Reading the interface of a minibinder against a fungal dUTPase

The starting design is a helical minibinder of 74 residues that lies against its target mainly through its third and fourth helices and the loop between them. The target is a fungal deoxyuridine 5'-triphosphate nucleotidohydrolase, or dUTPase. Nothing here is measured in a laboratory: the structures are predicted, and each outcome is judged from the computed interface.

Target sequence: MASSEKDNTSSSVPVPTLEQSPPLLIKKLSPNAKLPTRGSPFSAGYDLYASQATTVPSRGKALVETDIAIAVPAGTYGRIAPRSGLAAKHFIDTGAGVIDADYRGPVKVLLFNHSDADFPVAEGDRVAQLVVERIYTPDVVEVQELEESVRGAGGFGSTGKN

Starting binder sequence: QSFAEIVDSLNRRELLRFVKRFRRRAEGLDEDQIEFLDATIKRLRNGHPHLDIQKKLFKDMARVYFRRERLRRQ

On the binder's third helix, Glu35, Phe36, Ala39 and Arg43 face a short target helix running from Ser84 to Lys89. Just beyond it, the target's Phe91 is surrounded by binder residues Arg43, His48, Ile53, Gln54 and Leu57. The fourth helix continues across target strands bearing Asp93, Arg79 and Glu133, and ends beside the target loop containing Phe42 and Ala44. Each round makes one swap in the best binder so far, called the template, and is compared with it.

Round 1 tries E35V on the third helix, where the glutamate rests against the target's Ala88 and Lys89. The ranking hardly moves, and the template stays. Valine only grazes Ala88, which suggests that the glutamate's contacts contribute little.

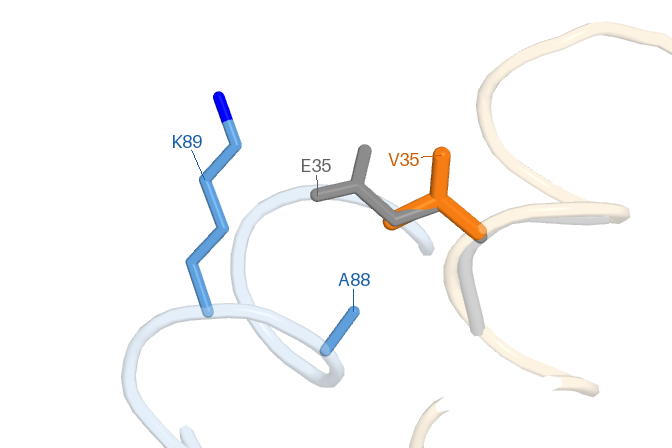
E35V beside target Ala88 and Lys89, with the old side chain in gray, the new one in orange and the target's residues in blue. Here and below, any dashes link polar atoms that lie close in one sampled model; the text follows the consensus of the predictions, so the two can differ.

Round 2 makes I53V early in the fourth helix, where isoleucine touches the target's Phe91 and His114. This design ranks better and becomes the template. Valine keeps the same partners with one carbon fewer, so the contacts do not explain the gain, though a smaller branched side chain may fit more easily.

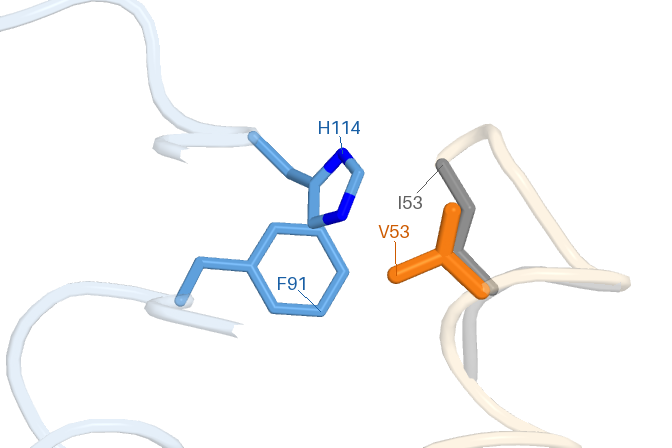
I53V with target Phe91 and His114.

In round 3 the swap is M61Q, at a fourth-helix methionine that just brushes the target's Ser84. The modelled interface holds level, and the swap is not kept. Glutamine lies against Ser84 and hydrogen bonds to the backbone of target Pro82. Meanwhile binder Asp32 loses its salt bridge to target Arg83 and its contact with Ser84 and Gly85, so gains and losses may cancel.

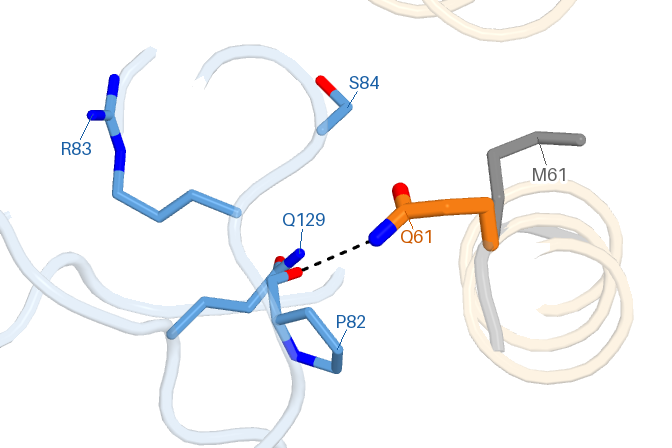
M61Q among target Pro82, Arg83, Ser84 and Gln129.

Round 4 puts H50P into the binder's loop, where histidine touches and hydrogen bonds to the target's Arg59. The variant ranks far worse and is dropped. It cannot be placed on the target reliably, so there are no new contacts to read. Proline restricts the backbone and lacks an amide hydrogen, and it may distort the lead-in to the fourth helix.

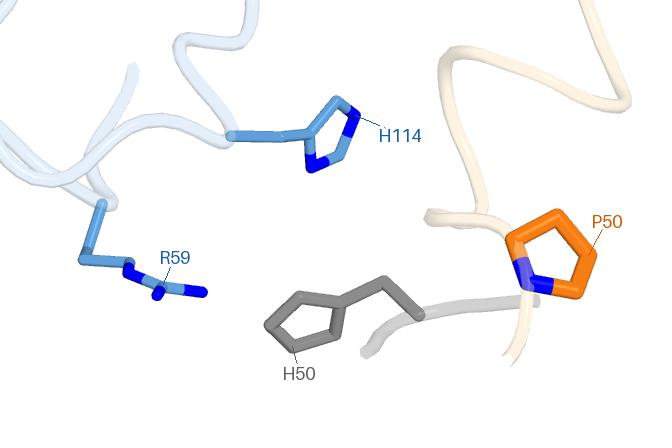
H50P laid onto the earlier design's pose, with target Arg59 and His114.

Round 5 tests Q33Y, at a third-helix glutamine that only skims the target's Ser84. The result is about even, leaving the template as it is. Tyrosine finds no lasting partner, suggesting a peripheral position. Elsewhere, binder Met61 settles against target Pro82 and Ser84, while binder Asp32 lets go of Arg83, Ser84 and Gly85.

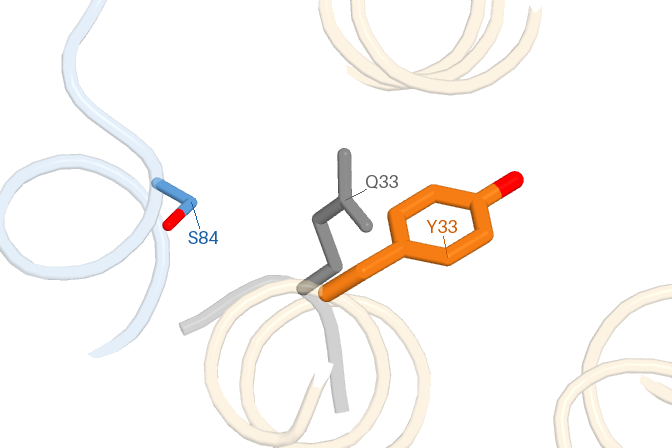
Q33Y near target Ser84.

Round 6 moves along the fourth helix to R67Y, where the template's arginine lies against target Ala44 and Glu133. Its rank is essentially unchanged, and the swap is set aside. Tyrosine touches Ala44 and Val131, and binder Asp32 again loses its contacts. The ring seems to trade one patch of packing for another with no net benefit.

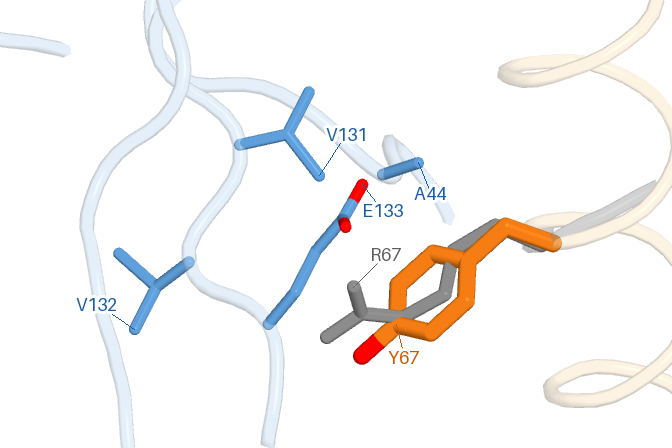
R67Y with target Ala44, Val131, Val132 and Glu133.

Round 7 introduces L57F, at a fourth-helix leucine nestled among the target's Pro82, Ala87, Phe91 and Asp93. The modelled interface deteriorates sharply, so leucine stays. No dependable arrangement of the complex emerges. Both side chains are hydrophobic, which points to shape as the likely problem: a larger, rigid ring may not fit such an enclosed site.

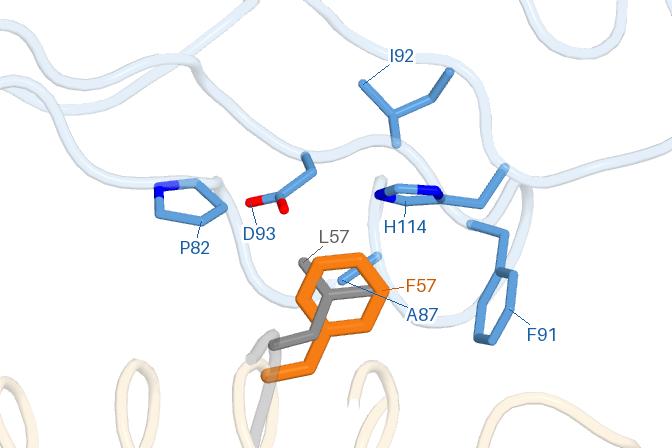
L57F amid target Pro82, Ala87, Phe91, Ile92, Asp93 and His114.

Round 8 applies V53H to the valine touching target Phe91 and His114. It ranks far worse, and valine is retained. The binder's placement becomes uncertain. A bulkier, polar ring plausibly crowds a spot where even isoleucine does less well than valine.

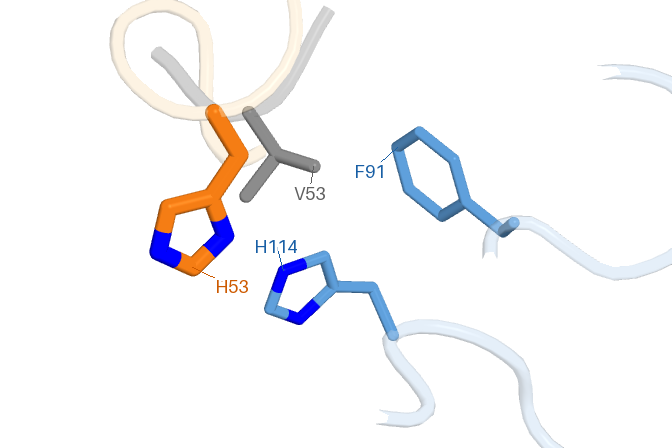
V53H next to target Phe91 and His114.

Round 9 makes F36E on the third helix, where the ring covers the target's Ser84, Ala87 and Ala88. The design ranks worse and is not carried forward. Glutamate hydrogen bonds to Ser84 and still touches Ala87, but no longer reaches Ala88. Binder Asp32 also parts from target Arg83 and Gly85, and binder Arg67 from Glu133. A new hydrogen bond probably cannot repay the cost of putting a charge against a largely nonpolar surface.

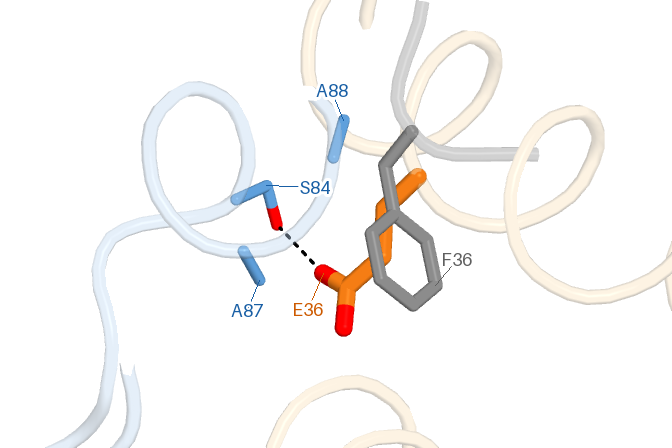
F36E against target Ser84, Ala87 and Ala88.

Round 10 tries R43N. This third-helix arginine hydrogen bonds to the backbone of target Ala87 and Ala88 and leans on Phe91. A large deterioration of the modelled interface follows, and the swap is discarded. No trustworthy pose is available to inspect. Backbone carbonyls near the end of a helix are good partners for arginine's positive tip, and asparagine is probably too short to reach them.

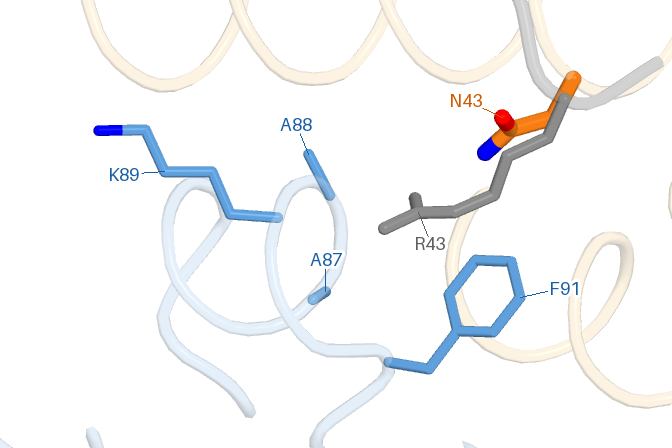
R43N with target Ala87, Ala88, Lys89 and Phe91.

Round 11 tries R43Q, replacing the same arginine that joins the target backbone to Phe91 in its reach. This too ranks far worse, leaving arginine in place. Again the complex has no well-defined arrangement. Glutamine is longer than asparagine and can donate hydrogen bonds, so the site appears to need more, perhaps arginine's full length, its charge or its flat guanidinium group.

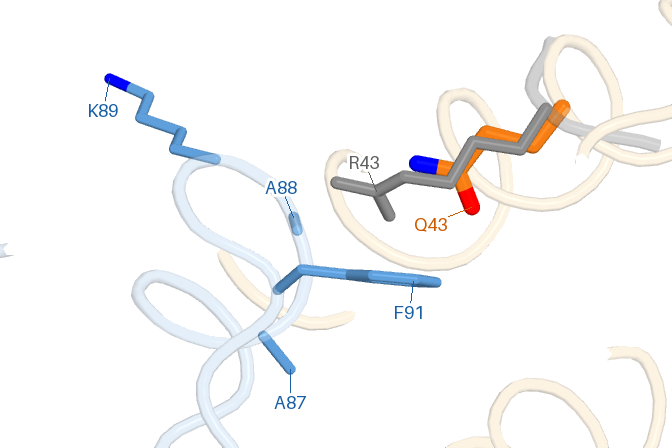
R43Q with target Ala87, Ala88, Lys89 and Phe91.

Round 12 turns to R63Y on the fourth helix. The arginine hydrogen bonds to target Tyr77, forms a salt bridge with Glu133 and lies against the like-charged Arg79. The two designs rank about equally, so the template stands. Tyrosine contacts Arg79, Val131 and Glu133, with a hydrogen bond to Glu133. Binder Asp60 gains a salt bridge to Arg79, and binder Arg67 shifts from Glu133 to Val131. These gains, with less charge repulsion, may offset what the arginine provides.

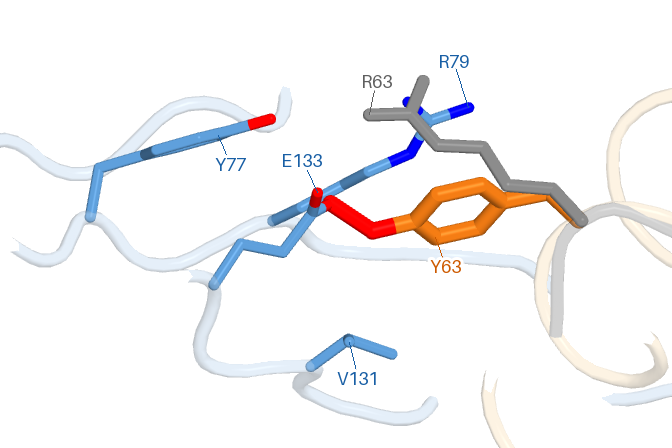
R63Y among target Tyr77, Arg79, Val131 and Glu133.

Round 13 makes R63A, at that same arginine beside target Tyr77, Arg79 and Glu133. Here the modelled interface deteriorates, and the swap is rejected. Alanine scarcely reaches Arg79, and binder Asp32 slips off target Ser84. Taken with the tyrosine result, this suggests that the position needs a side chain long enough to engage the strands, though not necessarily a charged one.

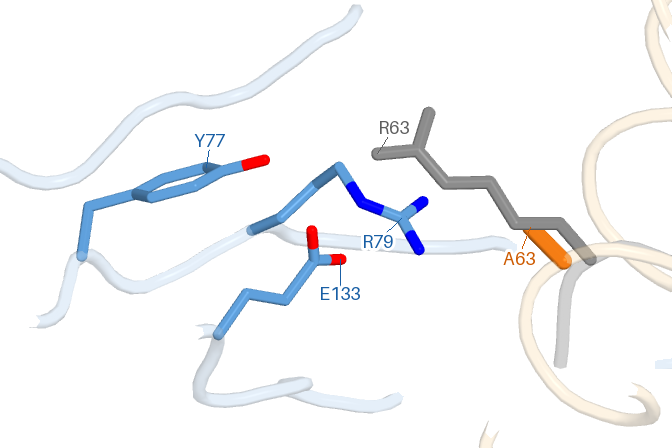
R63A facing target Tyr77, Arg79 and Glu133.

Round 14 tests R67I, at the arginine resting on target Ala44 and Glu133. The modelled interface improves, and Ile67 joins Val53 in the template. Isoleucine touches the same residues, so the contacts alone give no reason. A compact hydrophobic side chain may sit by Ala44 more economically than flexible arginine or bulky tyrosine.

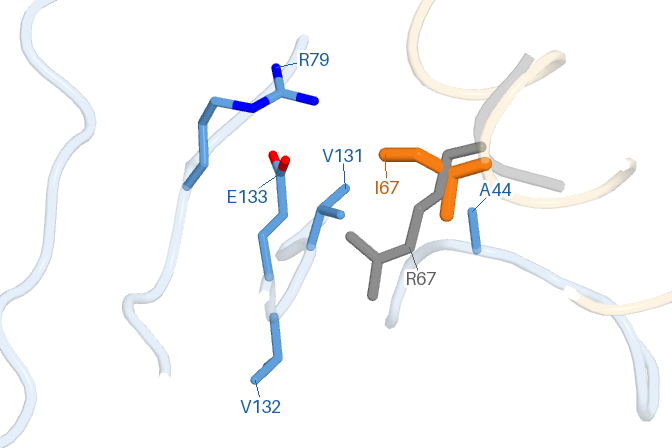
R67I with target Ala44, Arg79, Val131, Val132 and Glu133.

Round 15 changes the next residue with R68Q, where arginine lies against the target's Phe42. The variant ranks better and takes over as the template. Glutamine contacts target Ser43 and Ala44, while binder Leu71 now meets Phe42. The shorter side chain may leave room for leucine, a natural partner for an aromatic ring, so part of the benefit could come through a neighbor.

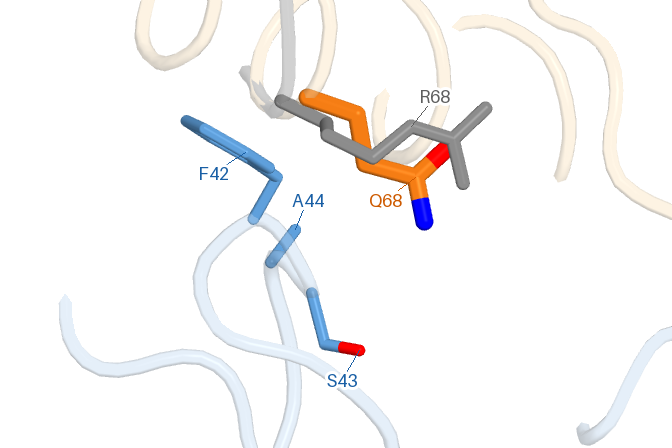
R68Q beside target Phe42, Ser43 and Ala44.

Round 16 brings H50K to the binder's loop. In the current template, histidine hydrogen bonds to target Arg59 and touches both it and Phe91. With lysine the modelled interface improves, and the swap is carried forward. The new side chain lies along target His114 and hydrogen bonds to it. Its flexibility probably lets it reach this partner without the backbone restriction that proline imposes.

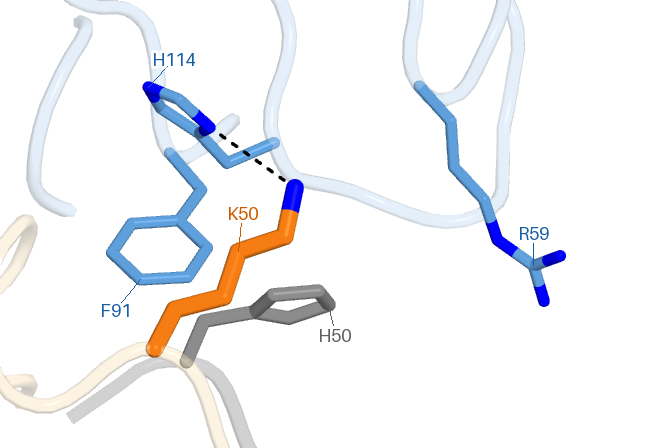
H50K with target Arg59, Phe91 and His114.

Round 17 makes H48F in the same loop, at a histidine touching the target's Phe91. It ranks worse, so histidine remains. Phenylalanine still contacts Phe91, but binder Lys50 loses its hydrogen bond to target His114. The larger ring may nudge the loop enough to spoil that nearby interaction.

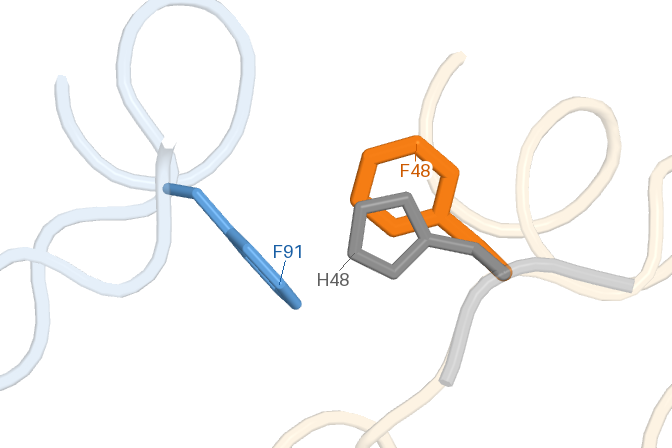
H48F next to target Phe91.

Round 18 tries V53G, at the valine lying against target Phe91 and His114. The modelled interface deteriorates greatly, and the template is unchanged. Glycine makes only glancing contact with target Asp93 and His114. Binder Lys50 loses its hydrogen bond to His114, and binder Val64 leaves target Gln129. Removing the side chain probably opens a gap beside Phe91 and may also loosen the helix.

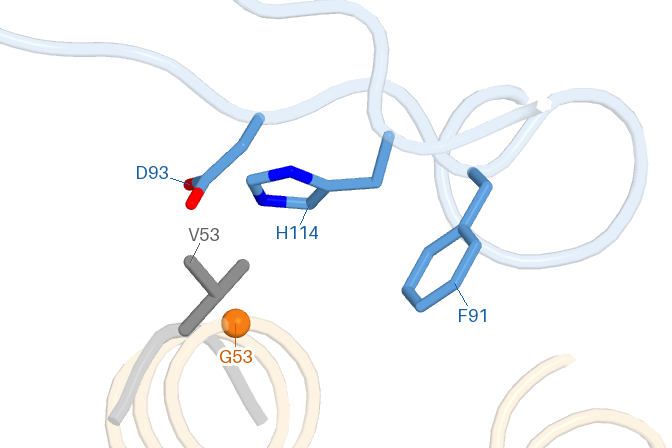
V53G with target Phe91, Asp93 and His114.

Round 19 introduces R43Y, at the arginine that bonds to the backbone of target Ala87 and Ala88 and rests on Phe91. The design ranks far worse and is dropped. Its position on the target is unresolved. Tyrosine offers bulk and a flat face, but presumably cannot reproduce arginine's charged hydrogen bonding to the backbone.

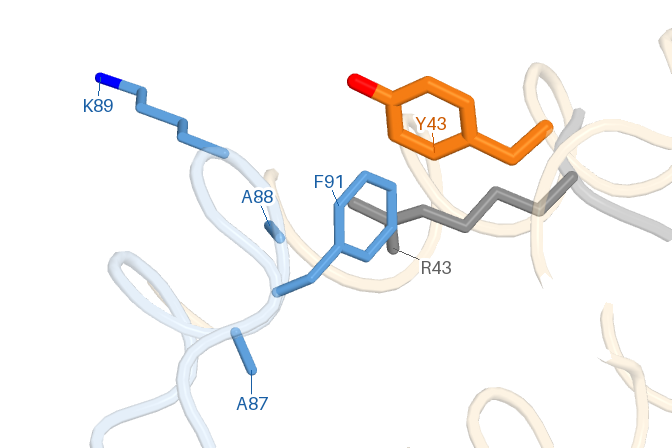
R43Y with target Ala87, Ala88, Lys89 and Phe91.

The best design overall is the template left by round 16, carrying I53V+R67I+R68Q+H50K. It ranks far better than the start, and its interface is predicted with confidence.

Final binder sequence: QSFAEIVDSLNRRELLRFVKRFRRRAEGLDEDQIEFLDATIKRLRNGHPKLDVQKKLFKDMARVYFIQERLRRQ

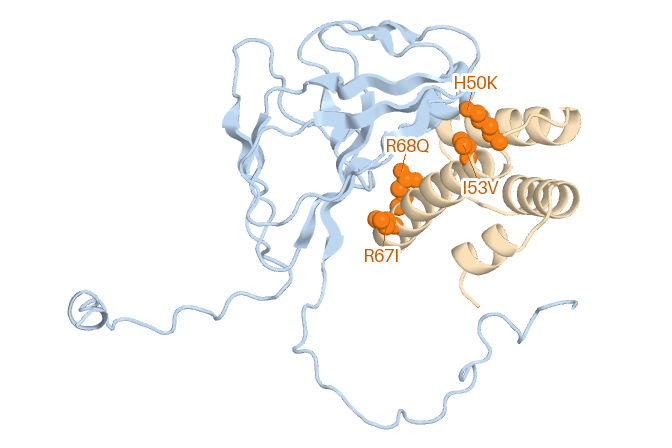
The whole final complex, with the target in pale blue, the binder in pale orange and the side chains changed by I53V+R67I+R68Q+H50K as orange spheres.

The predictions favor a binder that fits closely around the target's Phe91 and the short helix before it. Binder position 43 wants arginine, reaching the backbone of target Ala87 and Ala88, and neither asparagine, glutamine nor tyrosine substitutes. Position 57 favors leucine over phenylalanine, and position 53 does best with valine, a small branched hydrophobic residue. At position 36, a nonpolar ring suits the target's alanines better than a negative charge. In the binder's loop, the favored pairing is histidine at 48 with lysine at 50, which reaches target His114.

Farther along the fourth helix, the predictions favor a long side chain capable of hydrogen bonding at 63, either arginine or tyrosine. They prefer isoleucine at 67 and glutamine at 68 beside target Ala44, with binder Leu71 against target Phe42. Positions 33, 35 and 61 tolerate the swaps tried without benefiting. The changes to avoid are added bulk at 53 or 57, proline at 50, phenylalanine at 48, stripping the side chain at 53 or 63, and giving up Arg43 or Phe36.